Designing a nanobody against a cyanobacterial HEPN domain protein

A lone methionine, with alanines and a leucine for helical neighbors, marks a nonpolar patch in this binding site. The rest of the site is also mostly helical and mixes nonpolar, polar and charged side chains. The target is a HEPN domain-containing protein from Cyanobacteriota, possibly a single domain of it, and the binder is a nanobody (VHH).

Target sequence: MEDYQAAHGQRDQDTGALHRGDRKIAAMHWGGCTIECLLKAMILAQIGNPQQRQWHTSQQPQPHGIERPGHDLQDALRKHQKLADRVNKFPEVRSWLSRVNDPGGHFIHLRYSADEPDSEAYKEWWTAYERLYRWLVKQTTQM

Starting nanobody: DVQLVESGGGLVQPGGSLRLSCAASESSIKPYFIAWYRQGPGEQRELVAVITSRGDAFYADSVKGRFTISRDNAKNMVYLLMSNLRPEDTAVYYCNRLLGGPWGQGTQVTVSS

In silico complex, binder last:
Amino acid sequence: MEDYQAAHGQRDQDTGALHRGDRKIAAMHWGGCTIECLLKAMILAQIGNPQQRQWHTSQQPQPHGIERPGHDLQDALRKHQKLADRVNKFPEVRSWLSRVNDPGGHFIHLRYSADEPDSEAYKEWWTAYERLYRWLVKQTTQM
Amino acid sequence: DVQLVESGGGLVQPGGSLRLSCAASESSIKPYFIAWYRQGPGEQRELVAVITSRGDAFYADSVKGRFTISRDNAKNMVYLLMSNLRPEDTAVYYCNRLLGGPWGQGTQVTVSS
């Protein structure tokens, strides 16, 4: 069983260490993965019955019908309507999400890349990551 | 799976202080966001405070400035320091992972003159 609650916390700490070590490509990759894990945790938390907090599959059907999202953060957001509505109210939040999802190509593809971002692009990414992560954490306190 | 046990509740006069403890076993709390909740008589359980894995704290408006959440990852503990307690703070207090986990028995806090 995947533990997204533990995973996003650990990946955020990893992202911070990579940022402090000036490991830009890795920080952007793992920062995207951090948000992915947090979104997955939030999606499953919608399910009132903790024993049903599993993805819907053909092998293990669930009453809620929610399938595991892939790596695209916008696609994941669509599986949480209340959160999607809140994101859509705030242009700055939409901008942070877009930047983290696609810092110069989708974040998940950075694991195959050696293309260093310039310092200004990276600084903008880090700001977006920090603000998005903090904003999403605040949303979990209101659900 | 992390297991959380609450302690430190009791009877206290208005204006008094208590420190609640949330002891974890079986696994580390280090990666988790931990929250304190409370449930008064006939009321729904409400969020009181959250501490992130980074140590950032968030509070419900009703307790801001009076309550402090903290964590000690080396001791596998989370604490809620409650100061300037009021009768309306009377409740059973629970700690849990922020996005869900098994509930413990809680610890009773009673604020009465």
């Amino acid at each position: 069983m995947e533990d997204y609650q533990a995973a996003h916390g650990q990946r955020d700490q990893d992202t911070g260490a990579l940022h402090r070590g000036d490991r830009k490509i890795a920080a952007m990759h793992w920062g995207g993965c951090t948000i992915e894990c947090l979104l997955k945790a939030m999606i499953l938390a919608q399910i009132g019955n903790p024993q049903q907090r599993q993805w819907h599959t053909s092998q293990q059907p669930q009453p809620h019908g929610i399938e595991r999202p892939g790596h695209d953060l916008q696609d994941a957001l669509r599986k949480h309507q209340k959160l999607a509505d809140r994101v859509n109210k705030f242009p700055e939040v939409r901008s942070w999400l877009s930047r983290v999802n696609d810092p110069g190509g989708h974040f998940i593809h950075l694991r195959y890349s050696a293309d260093e971002p310039d310092s200004e692009a990276y600084k903008e990414w880090w700001t977006a990551y920090e603000r998005l992560y903090r904003w999403l954490v605040k949303q979990t306190t209101q659900m | 799976d992390v297991q959380l046990v609450e302690s430190g509740g009791g009877l206290v006069q208005p204006g008094g202080s208590l420190r609640l403890s949330c002891a974890a076993s079986e696994s580390s709390i280090k990666p988790y966001f931990i929250a304190w909740y409370r449930q008064g008589p006939g009321e729904q359980r409400e969020l009181v405070a959250v501490i992130t894995s980074r140590g950032d704290a968030f509070y419900a408006d009703s307790v801001k400035g009076r309550f402090t959440i903290s964590r000690d990852n080396a001791k596998n503990m989370v604490y809620l320091l409650m100061s300037n307690l009021r009768p309306e703070d009377t409740a059973v207090y629970y700690c849990n992972r922020l996005l869900g986990g098994p509930w413990g028995q809680g610890t009773q806090v009673t604020v009465s003159s």

Numbering is sequential along each chain and follows no antibody scheme. All structures and outcomes here are computed by structure prediction, and none is measured in an assay.

At the start, the binder's CDR1 loop lies along the target's Asp3 to Gln10, CDR2 reaches Asp12 and the stretch from Glu130 to Thr141, and CDR3 meets the patch around Met42. Each round makes substitutions in the incumbent, the best binder so far.

Round 1. Phenylalanine 33 to isoleucine, serine 53 to glutamate and arginine 54 to methionine are together computed to be unfavorable, so the starting design stays. In CDR1, Phe33 rests against the target's His8, Tyr133 and Val137, whereas Ile33 reaches only Val137. In CDR2, Met54 gives up salt bridges to the target's Asp12 and Glu130, while Glu53 hydrogen bonds to Tyr133 but brings negative charge near Asp12. Repulsion and thinner packing may both contribute.

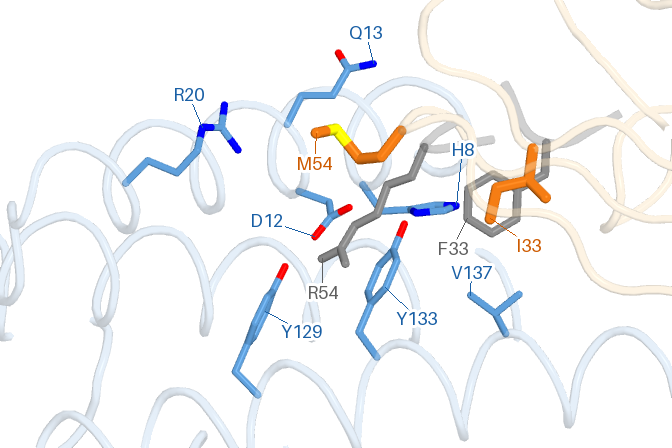
Phenylalanine 33 to isoleucine and arginine 54 to methionine, old side chains gray and new ones orange, with the target's His8, Asp12, Tyr133 and Val137 in blue. Only one of the repeated predictions is pictured each time, with dashes for its possible hydrogen bonds; the text follows the consensus of the predictions, so the two can differ.

Round 2. Tyrosine 32 to glycine, threonine 52 to alanine and serine 53 to alanine leave the modelled interaction about the same, and are not kept. Gly32 loses the tyrosine's packing and its hydrogen bond to the target's Asp3. Meanwhile Ala52 settles against the target's Tyr133, and Ala53 against Gly9 and Gln13, so gains may offset losses.

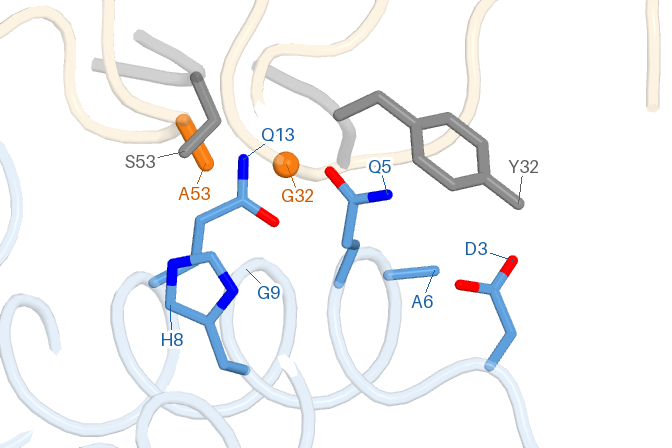
Tyrosine 32 to glycine and serine 53 to alanine, with the target's Asp3, Gln5, Gly9 and Gln13.

Round 3. Arginine 54 to lysine is predicted to improve binding and gives a new incumbent. Arg54 forms salt bridges with the target's Asp12 and Glu130, while Lys54, still positive but shorter, only grazes Asp12 and Gln13 in this model. Some packing elsewhere disappears too, so the contacts do not explain the gain.

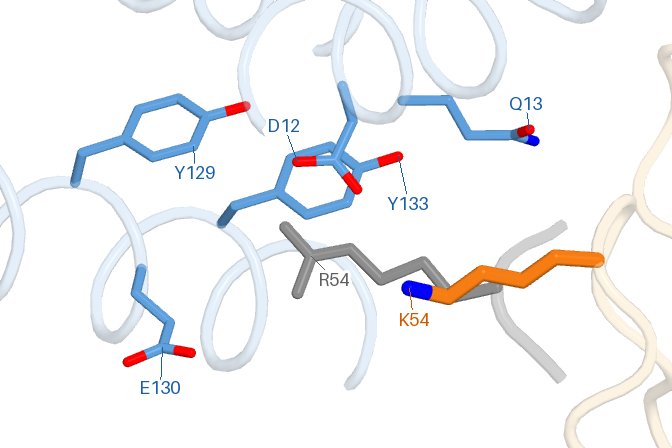
Arginine 54 to lysine, with the target's Asp12, Gln13 and Glu130.

Round 4. Proline 31 to isoleucine is computed to be neutral, and proline stays. Either CDR1 side chain lies against the target's Ala6 and Gln10, suggesting that the extra nonpolar bulk finds nothing new to cover.

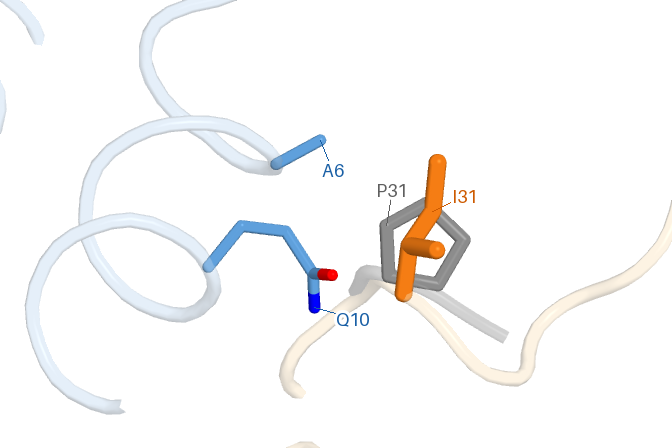
Proline 31 to isoleucine, beside the target's Ala6 and Gln10.

Round 5. With leucine 99 to asparagine, the modelled interaction gets far weaker, and the incumbent stands. Leu99 in CDR3 nestles among the target's Gln5, Ala41, Met42, Ala45 and Thr140, but the variant cannot be placed reliably on the target. Asparagine is similar in size, so the likely problem is burying a polar amide against a largely nonpolar surface.

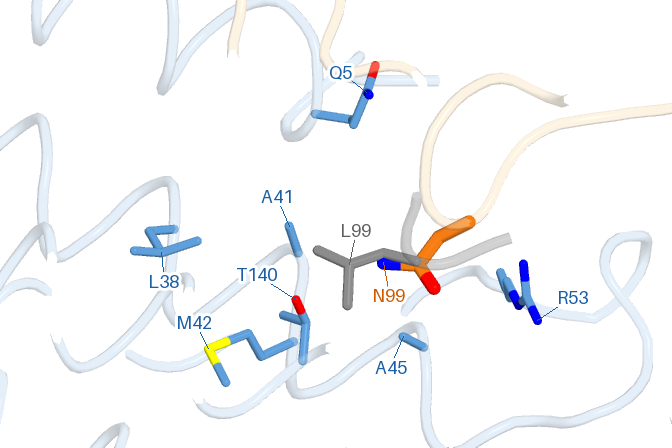
Leucine 99 to asparagine, with the target's Ala41, Met42, Ala45 and Thr140.

Round 6. Proline 31 to asparagine, serine 53 to arginine and glycine 101 to glutamate are expected to hurt greatly, and are dropped. In the incumbent, Pro31 contacts the target's Ala6 and Gln10, while Ser53 skims the same helix and Gly101 skims a target loop at Pro50 and Arg53. The variant has no dependable binding geometry. Large charged residues may fit poorly where small ones sit, but no single substitution can be blamed.

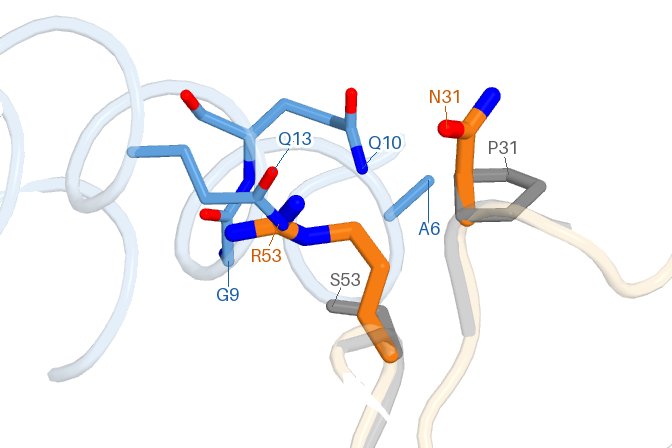
Serine 53 to arginine and proline 31 to asparagine, laid onto the incumbent's pose by the target's Ala6, Gly9, Gln10 and Gln13.

Round 7. Tyrosine 32 to histidine, valine 50 to threonine and leucine 99 to alanine are predicted to impair binding severely, leaving the incumbent in place. The nanobody adopts a different pose: His32 meets the target's Glu120 and Glu124, Thr50 meets Pro91 and Ser95, and Ala99 sits by Glu124 and Thr127. Perhaps alanine is too small to hold the Met42 patch, although the other substitutions could also dislodge the binder.

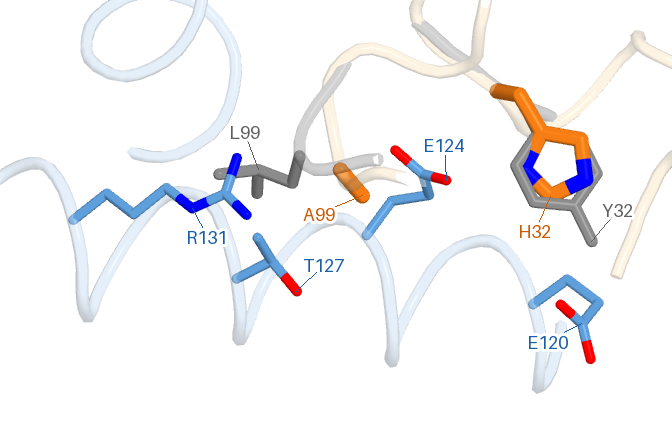
Leucine 99 to alanine and tyrosine 32 to histidine, with the old binder laid onto the new pose by the target's Glu120, Glu124, Thr127 and Arg131.

Round 8. With tyrosine 32 to phenylalanine, phenylalanine 33 to leucine and leucine 99 to phenylalanine, the modelled interaction gets far stronger, and all three are carried forward. The pose shifts. Phe99 covers the target's Ala41, Met42, Ala45 and Thr140, as leucine does, but lacks its backbone hydrogen bonds to Gln5 and Arg53. Leu33 keeps contact with the target's His8 and Val137, and adds packing and a backbone hydrogen bond with Gln5. Phe32, having no hydroxyl, loses the bond to the target's Asp3 and rests on Ala6. A broad ring at 99 may fill the nonpolar patch better, though the credit belongs to the set.

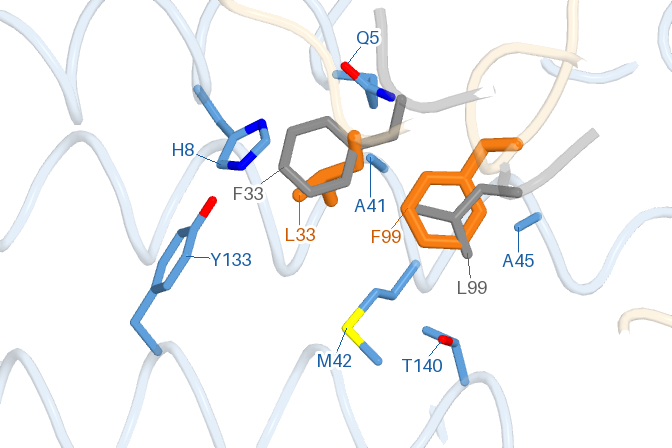
Leucine 99 to phenylalanine and phenylalanine 33 to leucine, with the target's Gln5, His8, Met42 and Thr140.

Round 9. Lysine 30 to arginine, phenylalanine 32 to tyrosine and phenylalanine 99 to leucine are computed to be strongly unfavorable, and are discarded. Arg30 contacts the target's Gln13 just as lysine does. Tyr32 regains its bond to the target's Asp3, but Leu99 misses Met42 and Leu33 no longer leans on Gln5. This suggests that Leu33 alone does not account for the previous gain, and that one or both phenylalanines matter.

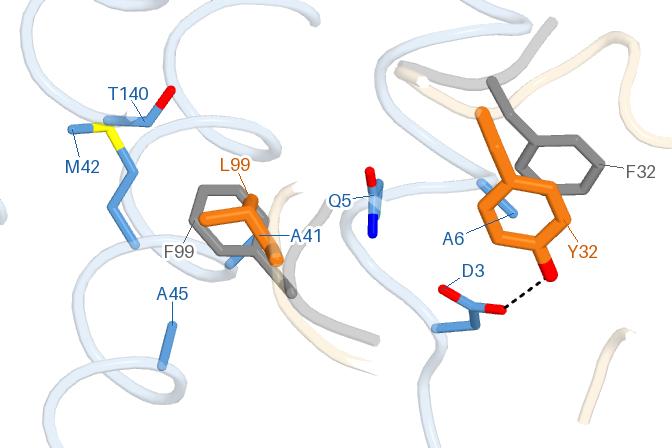
Phenylalanine 99 to leucine and phenylalanine 32 to tyrosine, with the target's Asp3, Gln5, Met42 and Thr140.

Round 10. Aspartate 56 to histidine, tyrosine 59 to phenylalanine and glycine 100 to asparagine are expected neither to help nor to hurt, so the incumbent remains. His56 replaces a salt bridge to the target's Arg134 with a hydrogen bond, which may compensate. Phe59 keeps the backbone bonds to the target's Thr141 and Gln142, and position 100 contributes little contact either way.

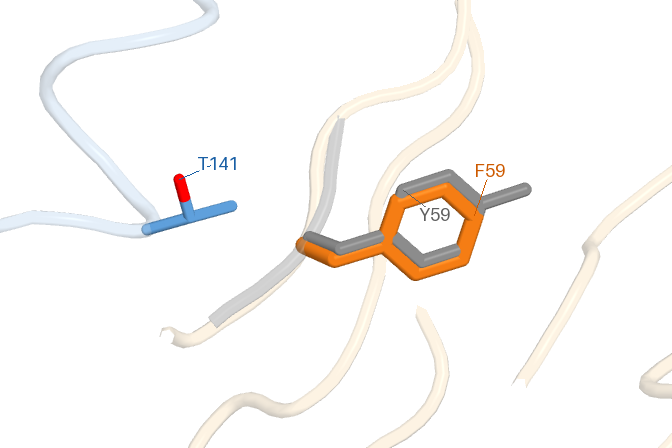
Tyrosine 59 to phenylalanine, beside the target's Thr141.

Round 11. Phenylalanine 58 to serine makes little difference to predicted binding and is not adopted. The CDR2 ring spans the target's Arg134, Val137 and Lys138, whereas serine touches Lys138 and Thr141. A side chain can apparently look well packed and still be dispensable.

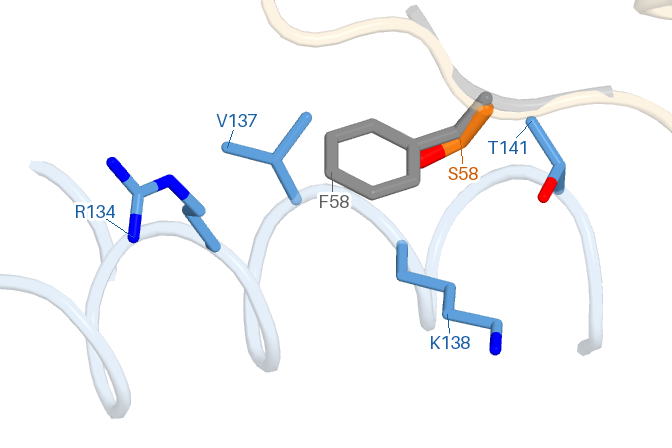
Phenylalanine 58 to serine, with the target's Arg134, Val137, Lys138 and Thr141.

Round 12. Tyrosine 59 to lysine is computed to be about neutral, so tyrosine stays. Lys59 loses the backbone hydrogen bonds to the target's Thr141 and Gln142 and merely brushes them. Those bonds probably add little.

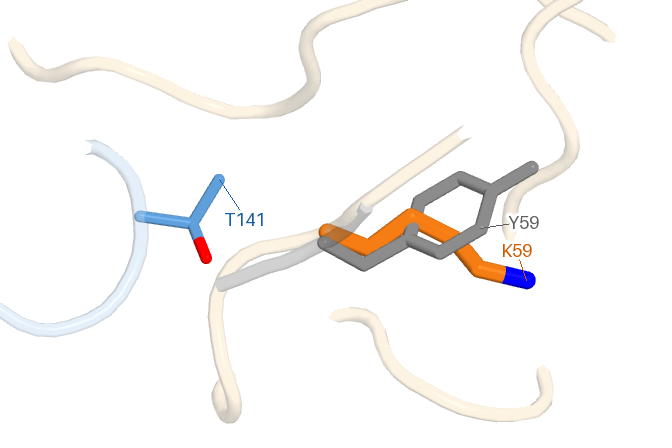
Tyrosine 59 to lysine, beside the target's Thr141.

Round 13. Lysine 30 to asparagine, phenylalanine 58 to tryptophan and arginine 97 to histidine are predicted to impair binding greatly, and none is kept. Asn30 still bonds to the target's Gln13, and Trp58 covers the same residues as phenylalanine. In CDR3, however, the shorter and mostly uncharged His97 loses arginine's salt bridge to the target's Asp3, while the binder's Leu33 lets go of Gln5. These losses are plausible causes, though the bulk of tryptophan cannot be excluded.

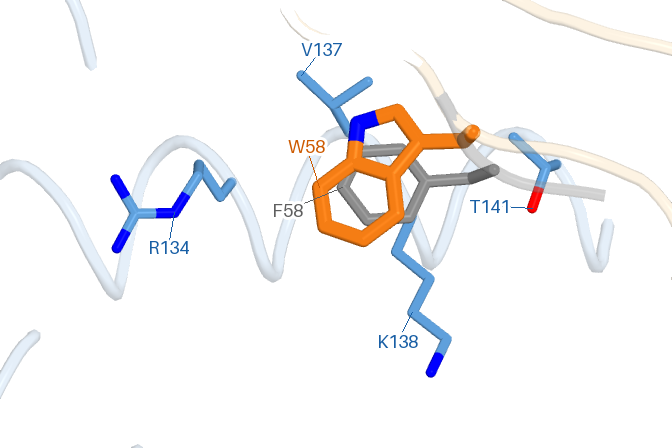
Phenylalanine 58 to tryptophan, with the target's Arg134, Val137 and Lys138.

Round 14. After phenylalanine 32 to proline, the modelled interaction is essentially unchanged, and the incumbent holds. Proline trades contact with the target's Ala6 for Gln5, His8 and Gly9, while the binder's Pro31 loses its packing. An aromatic ring at 32 thus seems optional, which points indirectly to Phe99 as the more important phenylalanine.

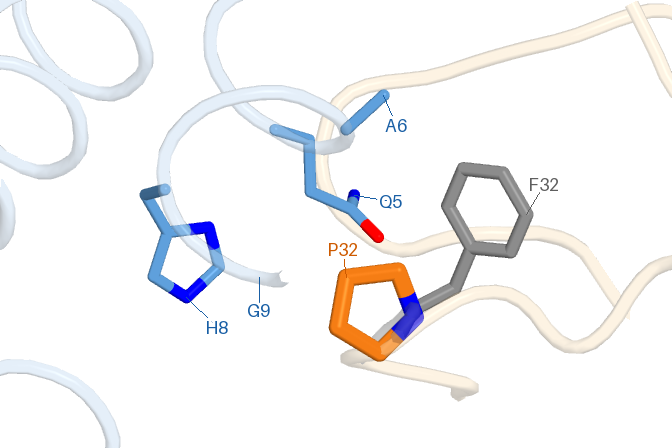
Phenylalanine 32 to proline, with the target's Gln5, Ala6, His8 and Gly9.

Round 15. Valine 50 to glutamate is expected to hurt severely and is rejected. Val50 in CDR2 sits against the target's Val137, and the variant finds no trustworthy placement. The likely cost is stripping water from a longer, charged side chain at a nonpolar contact.

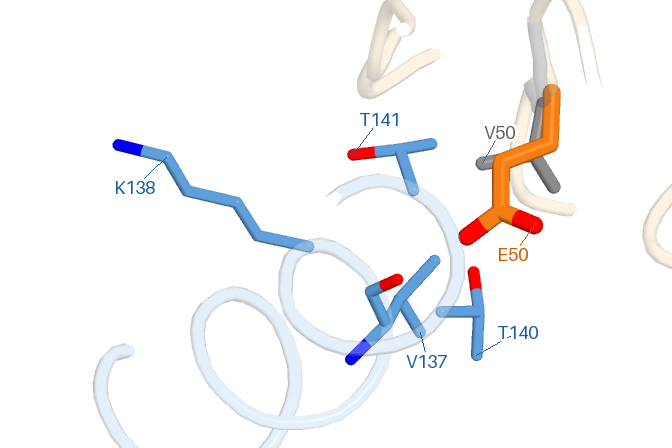
Valine 50 to glutamate, laid onto the incumbent's pose by the target's Val137, Lys138, Thr140 and Thr141.

The best design overall is the incumbent from round 8, carrying tyrosine 32 to phenylalanine, phenylalanine 33 to leucine, arginine 54 to lysine and leucine 99 to phenylalanine. It is predicted to bind far better than the starting nanobody, and its interface is modelled with confidence.

Final nanobody: DVQLVESGGGLVQPGGSLRLSCAASESSIKPFLIAWYRQGPGEQRELVAVITSKGDAFYADSVKGRFTISRDNAKNMVYLLMSNLRPEDTAVYYCNRLFGGPWGQGTQVTVSS

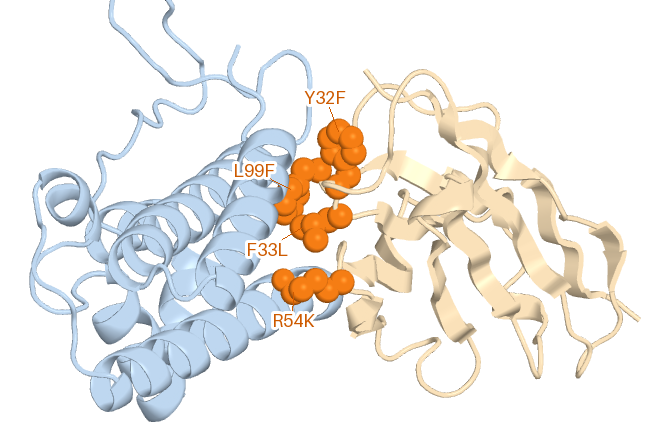
The whole final complex, with the target pale blue, the binder pale orange and the side chains that differ from the start as orange spheres.

The predictions favor a binder that covers two nonpolar areas of this target. The patch of Ala41, Met42 and Ala45 suits a large hydrophobic residue at binder position 99, with phenylalanine in the best combination. The target's Val137 suits nonpolar partners such as the binder's Val50 and Leu33, the latter also engaging Gln5. Around these areas, the favored design pairs its Arg97, Lys54 and Asp56 with the target's Asp3, Asp12 and Arg134, respectively. Lysine at 54 is supported by a single substitution, and arginine at 97 only by inference.

Binder positions 31, 32, 56, 58 and 59 each tolerate at least one replacement with little predicted change. The predictions argue most directly against a polar residue like asparagine at 99 or glutamate at 50. Less certainly, because the substitutions come in groups, they disfavor a small residue at 99, a large charged one at 53 and the loss of Arg97.